Nanobody design against a Paracoccaceae acyl carrier protein

The target is an acyl carrier protein from Paracoccaceae, possibly a single domain of it: MPEVEHTLRNLTAKILSVESDRISREASFAEGLGIDSLDSVELQMAYEEAFEIEITDSDAGRLVTFGQAVDHVRSLLAAQGPSSPEGEERTAA

The binder is a nanobody (VHH) that starts as: QVQLQESGGGLVQAGGSLRLSCAASGSIISRSITTWYRQAPGKQREWVATMFINGLTLYASSVEGRFTLSRDNAKNTVYLQMNSLKPEDTAVYYCNLLRGTDFYWGQGTQVTVSS

In silico complex, binder last:
């Protein structure tokens, strides 16, 4: 099961001050969770800091639902693995 | 490869304290997001707390103020200090490490809080 998803849900719940059970994969950031475009920039920055990833503004604009954000973060983490300097004594893993 | 070992569980009276440890068999904790979950018999697994790579900690509302995460990178271990324990905290506690797309689970440690 996606540990990334659970971690993101809990982070999102904290930042938006909502209960985590309101953050389904289908929840839209704008309509379902009620954030505006300024709040979305703040949430994007929080995701980037917490996971040490970079989400381009172009990609952020395509992330309408929480589930889309989860899938994008997963793909960014996958792209970091082999080329990341932090863990390559463990690349064989 | 990486092995996780939870420890520190046991039987404690309500109001008491326990410290759980999640020890990894490699120098991985400082570059990982560590999450504790718990599961009581017949119930769904419940998120308890997360420590992010940058040290930010988040807690479920049911434990905030009573539980505290810390880590010792030299010992490759994350700790969950559990104070003011309640019978409702009774569960098997699991730690999870997320590093990139790799994730690792421990076997769990039982915590039982009696009244």
């Amino acid at each position: 099961m996606p540990e990334v998803e659970h971690t993101l849900r809990n982070l999102t719940a904290k930042i938006l001050s909502v209960e985590s059970d309101r953050i389904s994969r289908e929840a839209s950031f704008a309509e379902g969770l009620g954030i505006d475009s300024l709040d979305s920039v703040e949430l994007q920055m929080a995701y980037e800091e917490a996971f040490e990833i970079e989400i381009t503004d172009s990609d952020a604009g395509r992330l309408v639902t929480f589930g889309q954000a989860v899938d994008h973060v997963r793909s960014l983490l996958a792209a970091q693995g082999p080329s990341s300097p932090e863990g390559e004594e463990r690349t064989a893993a | 490869q990486v092995q996780l070992q939870e420890s520190g569980g046991g039987l404690v009276q309500a109001g008491g304290s326990l410290r759980l440890s999640c020890a990894a068999s490699g120098s991985i904790i400082s570059r990982s997001i560590t999450t504790w979950y718990r599961q009581a018999p017949g119930k769904q697994r419940e998120w308890v707390a997360t420590m992010f790579i940058n040290g930010l900690t988040l807690y479920a509302s049911s434990v905030e103020g009573r539980f505290t995460l810390s880590r010792d990178n030299a010992k490759n271990t994350v700790y969950l200090q559990m104070n003011s324990l309640k019978p409702e905290d009774t569960a098997v506690y699991y730690c999870n490490l997320l590093r990139g797309t790799d994730f690792y689970w421990g076997q769990g440690t039982q915590v039982t809080v009696s009244s």

The site takes in the target's N-terminal M1, a helical stretch from E3 to K14, helical residues E49 to F51 with loop residue E52, and a later helix bearing R74, L77 and A78. Both chains are numbered sequentially, without an antibody scheme. All structures and effects on binding here come from calculation, not experiment.

At the start, binder I33 in CDR1 lies against target T7 and F51. CDR2 covers the surface from target T7 to K14 and from A50 to E52, while CDR3 reaches E3, V4 and A78. In the framework, Y37 and W105 hydrogen-bond to target H6 and E3, W47 rests on N10, and E64 forms a salt bridge with K14. Each variant is compared with the working design, the best so far, and every replacement is in the binder.

R31→F in CDR1 together with N54→Y in CDR2 lowers predicted affinity. R31 has no lasting contact, and N54 only grazes target E49. The variant cannot be placed reliably on the target. Aromatic rings may suit this acidic edge poorly, but the two effects cannot be separated.

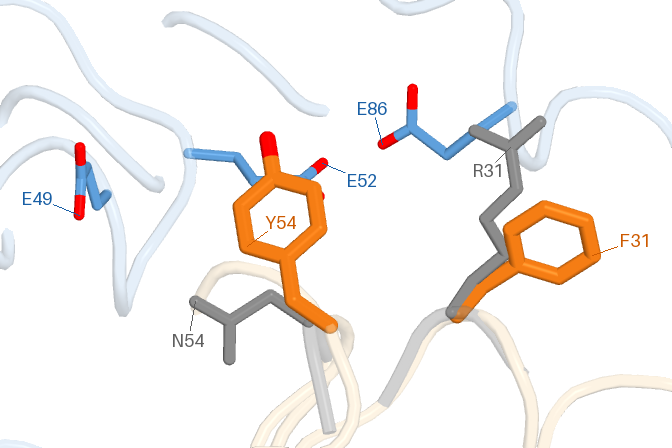
R31→F and N54→Y overlaid on the earlier pose near target E49, E52 and E86, with old side chains gray, new ones orange and target residues blue. The close-ups each come from a single predicted structure, whose polar contacts are dashed; the text follows the consensus of the predictions, so the two can differ.

With T50→I in CDR2 and Y104→D in CDR3, the nanobody is expected to be a weaker binder. T50 brushes target T7, Y104 makes no steady contact, and the variant has no dependable pose. Either the lost threonine hydroxyl or the added negative charge could be responsible.

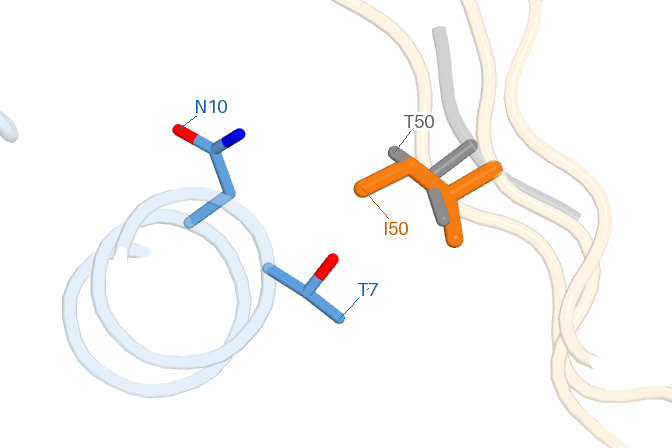
T50→I beside target T7 and N10.

Pairing F52→L in CDR2 with D102→E in CDR3 gives lower predicted affinity. F52 sits among target T7, L11, A50 and F51, whereas D102 holds no regular contact. The variant's placement is uncertain, perhaps because leucine fills this largely nonpolar patch less well than a ring.

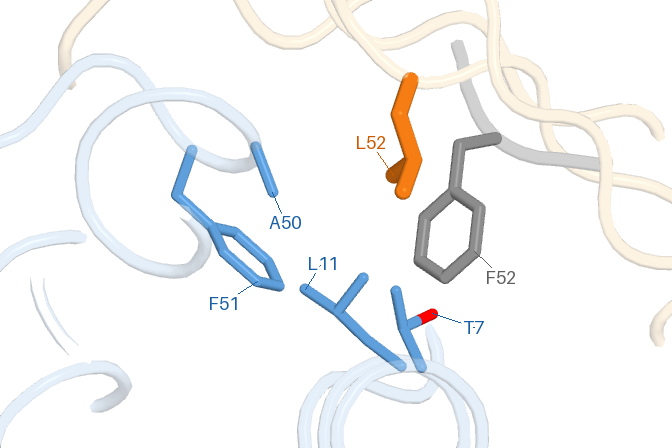
F52→L among target T7, L11, A50 and F51.

D102→E alone leaves predicted affinity about the same. Neither acid engages the target steadily, and the charge is unchanged. This points to F52→L as the likely liability in the preceding pair. The working design keeps D102.

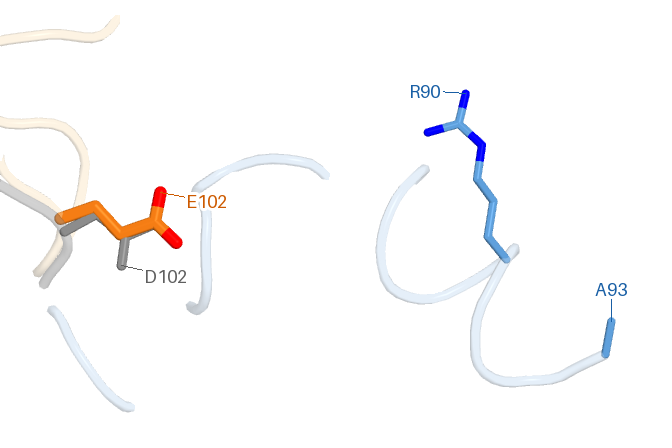
D102→E with target R90 and A93.

F103→S in CDR3 is expected to make a stronger binder. Phenylalanine merely rests against target E3, while serine keeps that contact, adds a hydrogen bond to it and also touches M1. A small hydroxyl-bearing side chain appears a better partner for the glutamate than a hydrophobic ring. This variant becomes the working design.

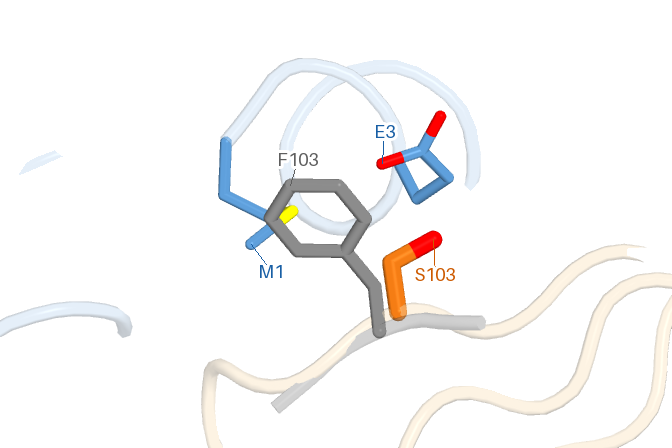
F103→S next to target M1 and E3.

Combining R31→T with L98→W in CDR3 sends predicted affinity much lower. L98 fits against target E3 and V4, R31 has no stable partner, and no trustworthy pose emerges once both change. Tryptophan may crowd the start of the helix, although R31→T could contribute.

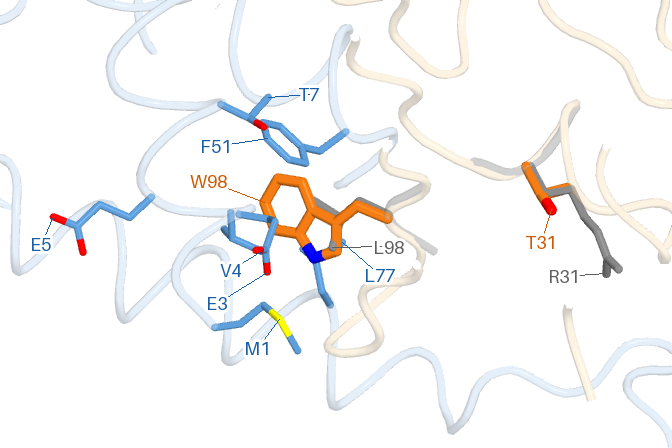
L98→W and R31→T overlaid on the earlier pose, with target residues including E3, V4, T7 and F51.

The variant carrying F52→L and L98→V is expected to be a weaker binder. In the working design, F52 contacts target T7, L11 and A50, and L98 contacts E3 and V4. Both side chains shrink, which may loosen the fit, and the model settles on no clear pose. Neither replacement is isolated here.

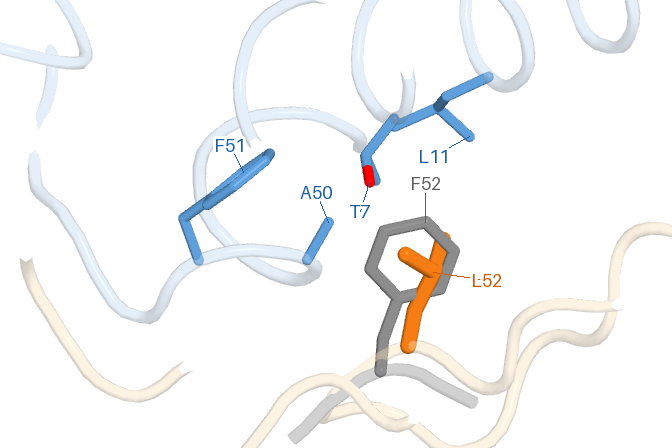
F52→L with target T7, L11, A50 and F51.

F52→Y makes predicted affinity much higher. Tyrosine retains the packing on target T7, L11 and A50, reaches F51, and hydrogen-bonds to the backbone of T7 and L11. Its neighbours gain too: binder I53 forms a backbone-to-backbone hydrogen bond with target A50 and meets F51, and binder N54 settles against E49, though binder L58 loses target L11. The ring probably fills the patch while the new hydroxyl anchors it to the helix. Y52 joins S103 in the working design.

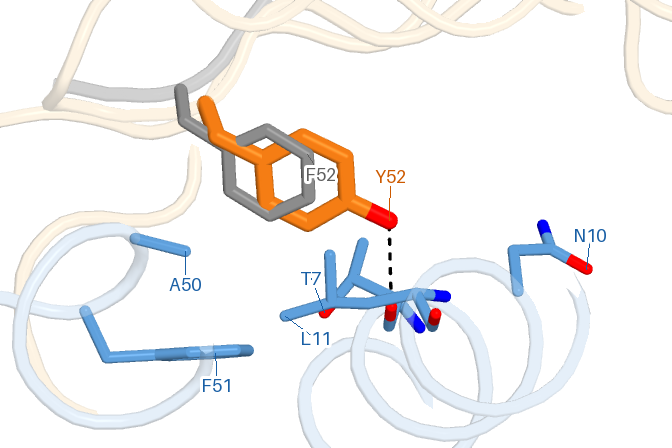
F52→Y among target T7, N10, L11, A50 and F51.

After S103→F, which restores the starting residue, predicted affinity is much lower. The hydrogen bond to target E3 and the packing on M1 and E3 all go, and binder I33 loses target T7. Serine evidently still matters with Y52 in place.

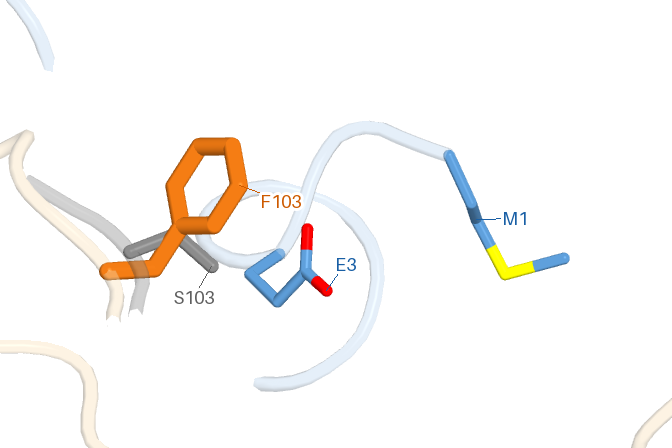
S103→F near target M1 and E3.

T50→R is expected to give a far weaker binder. Threonine only skims target T7, yet with arginine the complex has no reliable arrangement. A light contact need not mean spare room, and a long, charged side chain may not fit against this helix.

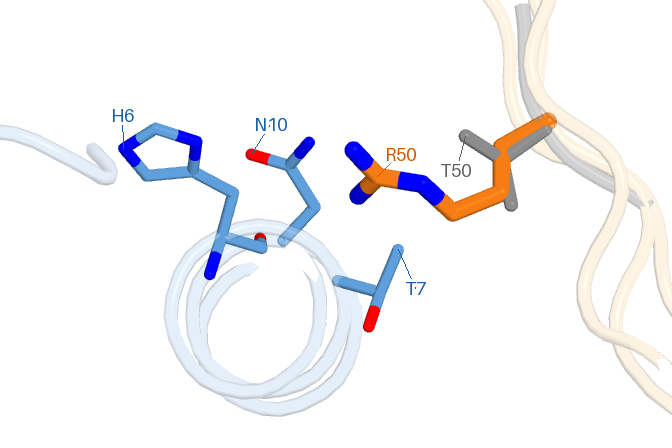
T50→R overlaid on the earlier pose by target H6, T7 and N10.

Predicted affinity with Y52→S is much lower. The tyrosine's packing and backbone hydrogen bonds give way to an uncertain pose. Serine has a hydroxyl too, but presumably cannot carry it far enough or fill the space between target T7, L11, A50 and F51.

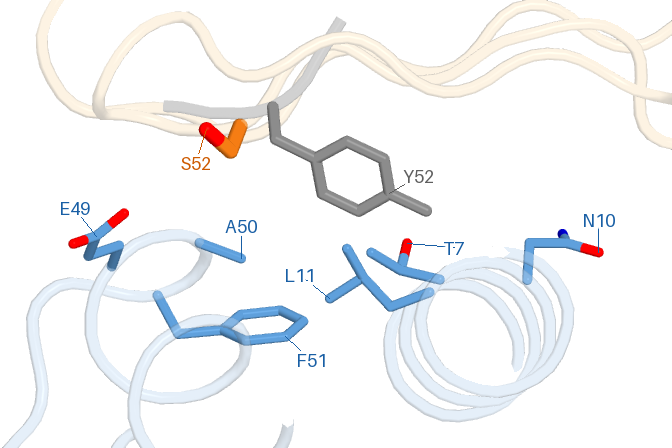
Y52→S with target T7, N10, L11, E49, A50 and F51.

Y52→D yields what is expected to be a much weaker binder. No convincing pose is found. Aspartate lacks the ring, brings charge to a mostly nonpolar patch, and normally cannot donate a hydrogen bond as tyrosine does.

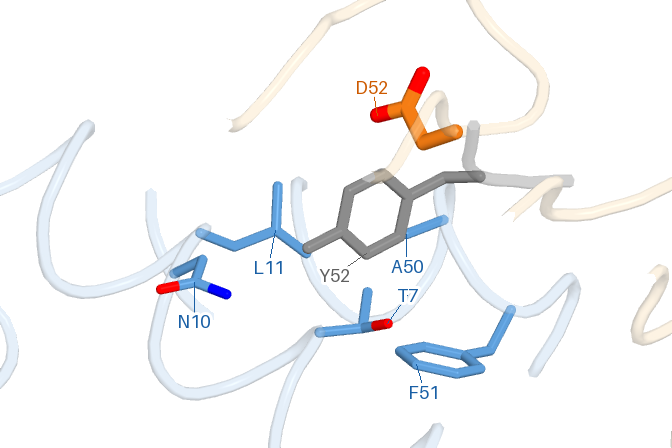
Y52→D with target T7, N10, L11, A50 and F51.

For L56→A in CDR2, predicted affinity is far lower. Leucine makes only glancing contact with target L11, and alanine makes none that lasts. So small a change in contacts does not explain the size of the loss.

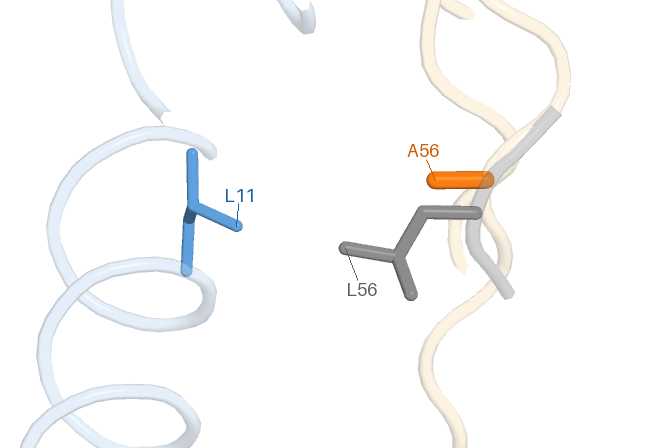
L56→A near target L11.

I53→H in CDR2 plus D102→W is expected to bind much more weakly. I53 packs against target F51 and E52 and shares a backbone hydrogen bond with A50, while D102 just brushes P82. The variant cannot be positioned with confidence. A polar ring may substitute poorly for isoleucine, but the bulky tryptophan could also be the cause.

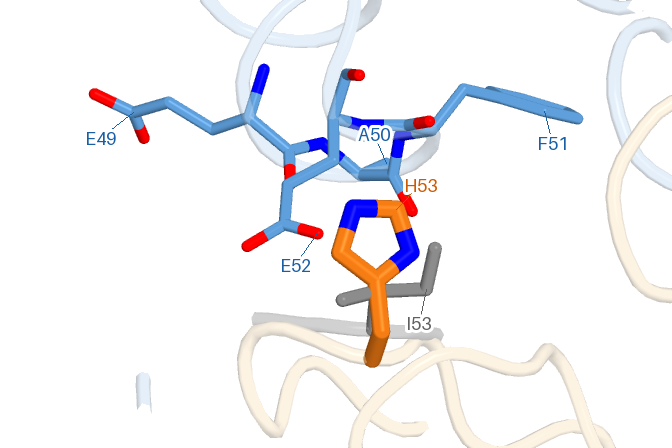
I53→H overlaid on the earlier pose beside target E49, A50, F51 and E52.

With S103→I, predicted affinity is lower. Isoleucine still touches target M1 and E3 but has no hydroxyl to bond with the glutamate. Binder Y37 picks up a hydrogen bond to E3, apparently without making up the difference. As with phenylalanine, nonpolar bulk seems to serve less well here than serine.

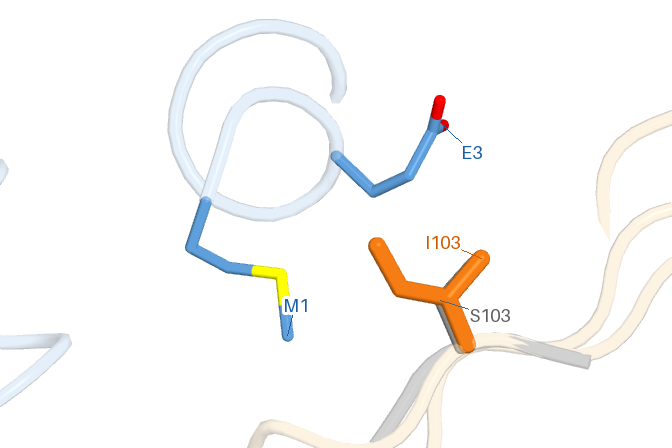
S103→I next to target M1 and E3.

L58→P in CDR2 is expected to produce a much weaker binder. Leucine lies against target N10 and K14, and proline keeps only K14. The nanobody shifts on the target, and binder Y52 loses target F51. Proline's constrained backbone may distort the segment that supports the tyrosine.

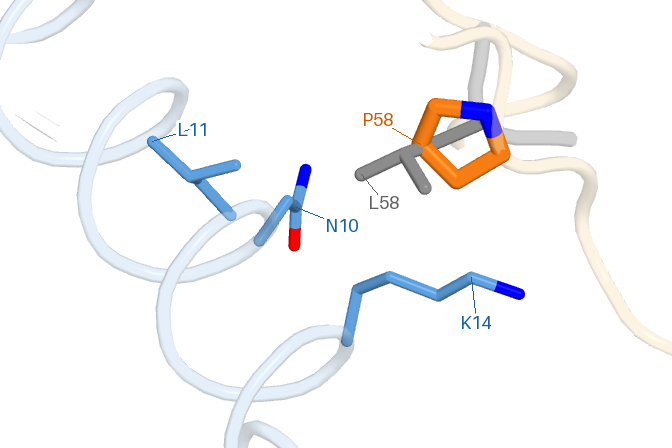
L58→P by target N10, L11 and K14.

Making L58→I together with T101→I in CDR3 gives higher predicted affinity. The partners stay the same: target N10 and K14 for position 58, and L77 and A78 for position 101. Isoleucine may match the nonpolar L77 and A78 better than threonine, or fit more snugly at 58, but the contacts do not show which matters. Both replacements enter the working design.

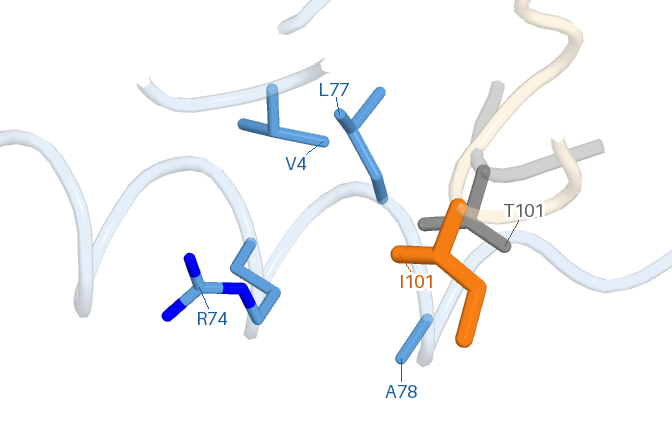
T101→I with target V4, R74, L77 and A78.

I53→F leaves predicted affinity much lower. The backbone hydrogen bond to target A50 and the contact with E52 survive, but the packing on F51 is lost. A flat ring seems unable to nestle against F51 as the compact, branched isoleucine does.

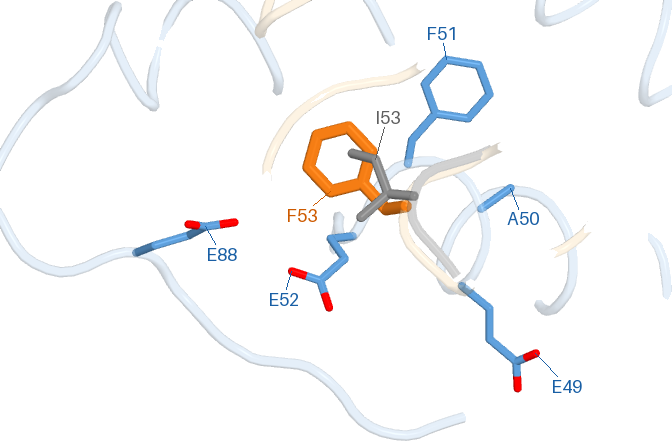
I53→F with target E49, A50, F51, E52 and E88.

The combination of Y52→D and S103→R is expected to be a far weaker binder. It removes both the tyrosine anchored on target T7 and L11 and the serine bonded to E3, and no reliable pose remains. Y52→D was already damaging alone, so this says little about arginine beside E3.

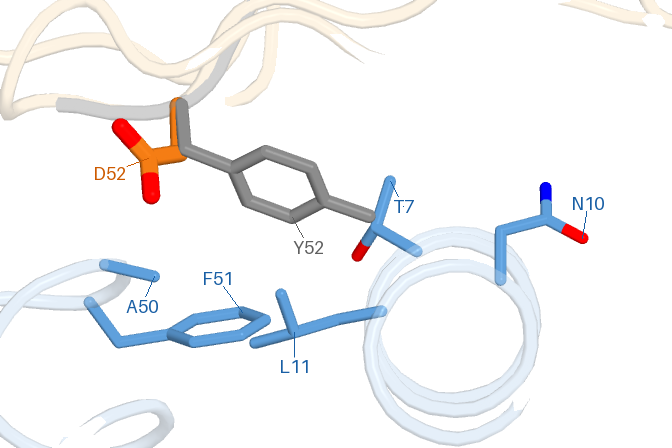
Y52→D overlaid on the earlier pose among target T7, N10, L11, A50 and F51.

The best design overall carries F52→Y, L58→I, T101→I and F103→S. Its modelled interface is confident, and its predicted affinity is much higher than that of the start: QVQLQESGGGLVQAGGSLRLSCAASGSIISRSITTWYRQAPGKQREWVATMYINGLTIYASSVEGRFTLSRDNAKNTVYLQMNSLKPEDTAVYYCNLLRGIDSYWGQGTQVTVSS

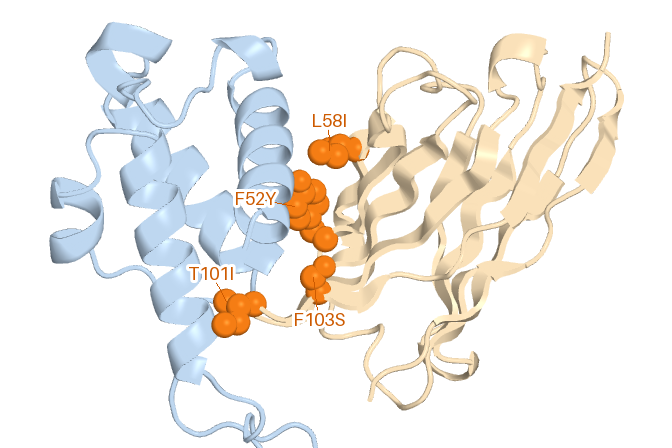
The whole final complex, with the target pale blue, the binder pale orange and side chains that differ from the start as orange spheres.

Against this target, the predictions favor tyrosine at binder position 52, with a ring to fill the patch formed by target T7, L11, A50 and F51 and a hydroxyl to reach the helix backbone. Beside it they favor isoleucine at 53, packed on target F51 with its backbone bonded to A50. At 103 they favor serine, a small hydrogen-bond donor for target E3. Isoleucines at 58, against target N10 and K14, and at 101, against L77 and A78, are supported only as a pair. Binder I33, W47, N54, L98 and W105 complete the interface, though none is tested alone.

The predictions disfavor short or acidic side chains at binder position 52, phenylalanine at 53, nonpolar bulk at 103 and proline at 58. They also argue against arginine at 50 and alanine at 56, even though T50 and L56 make little direct contact with the target.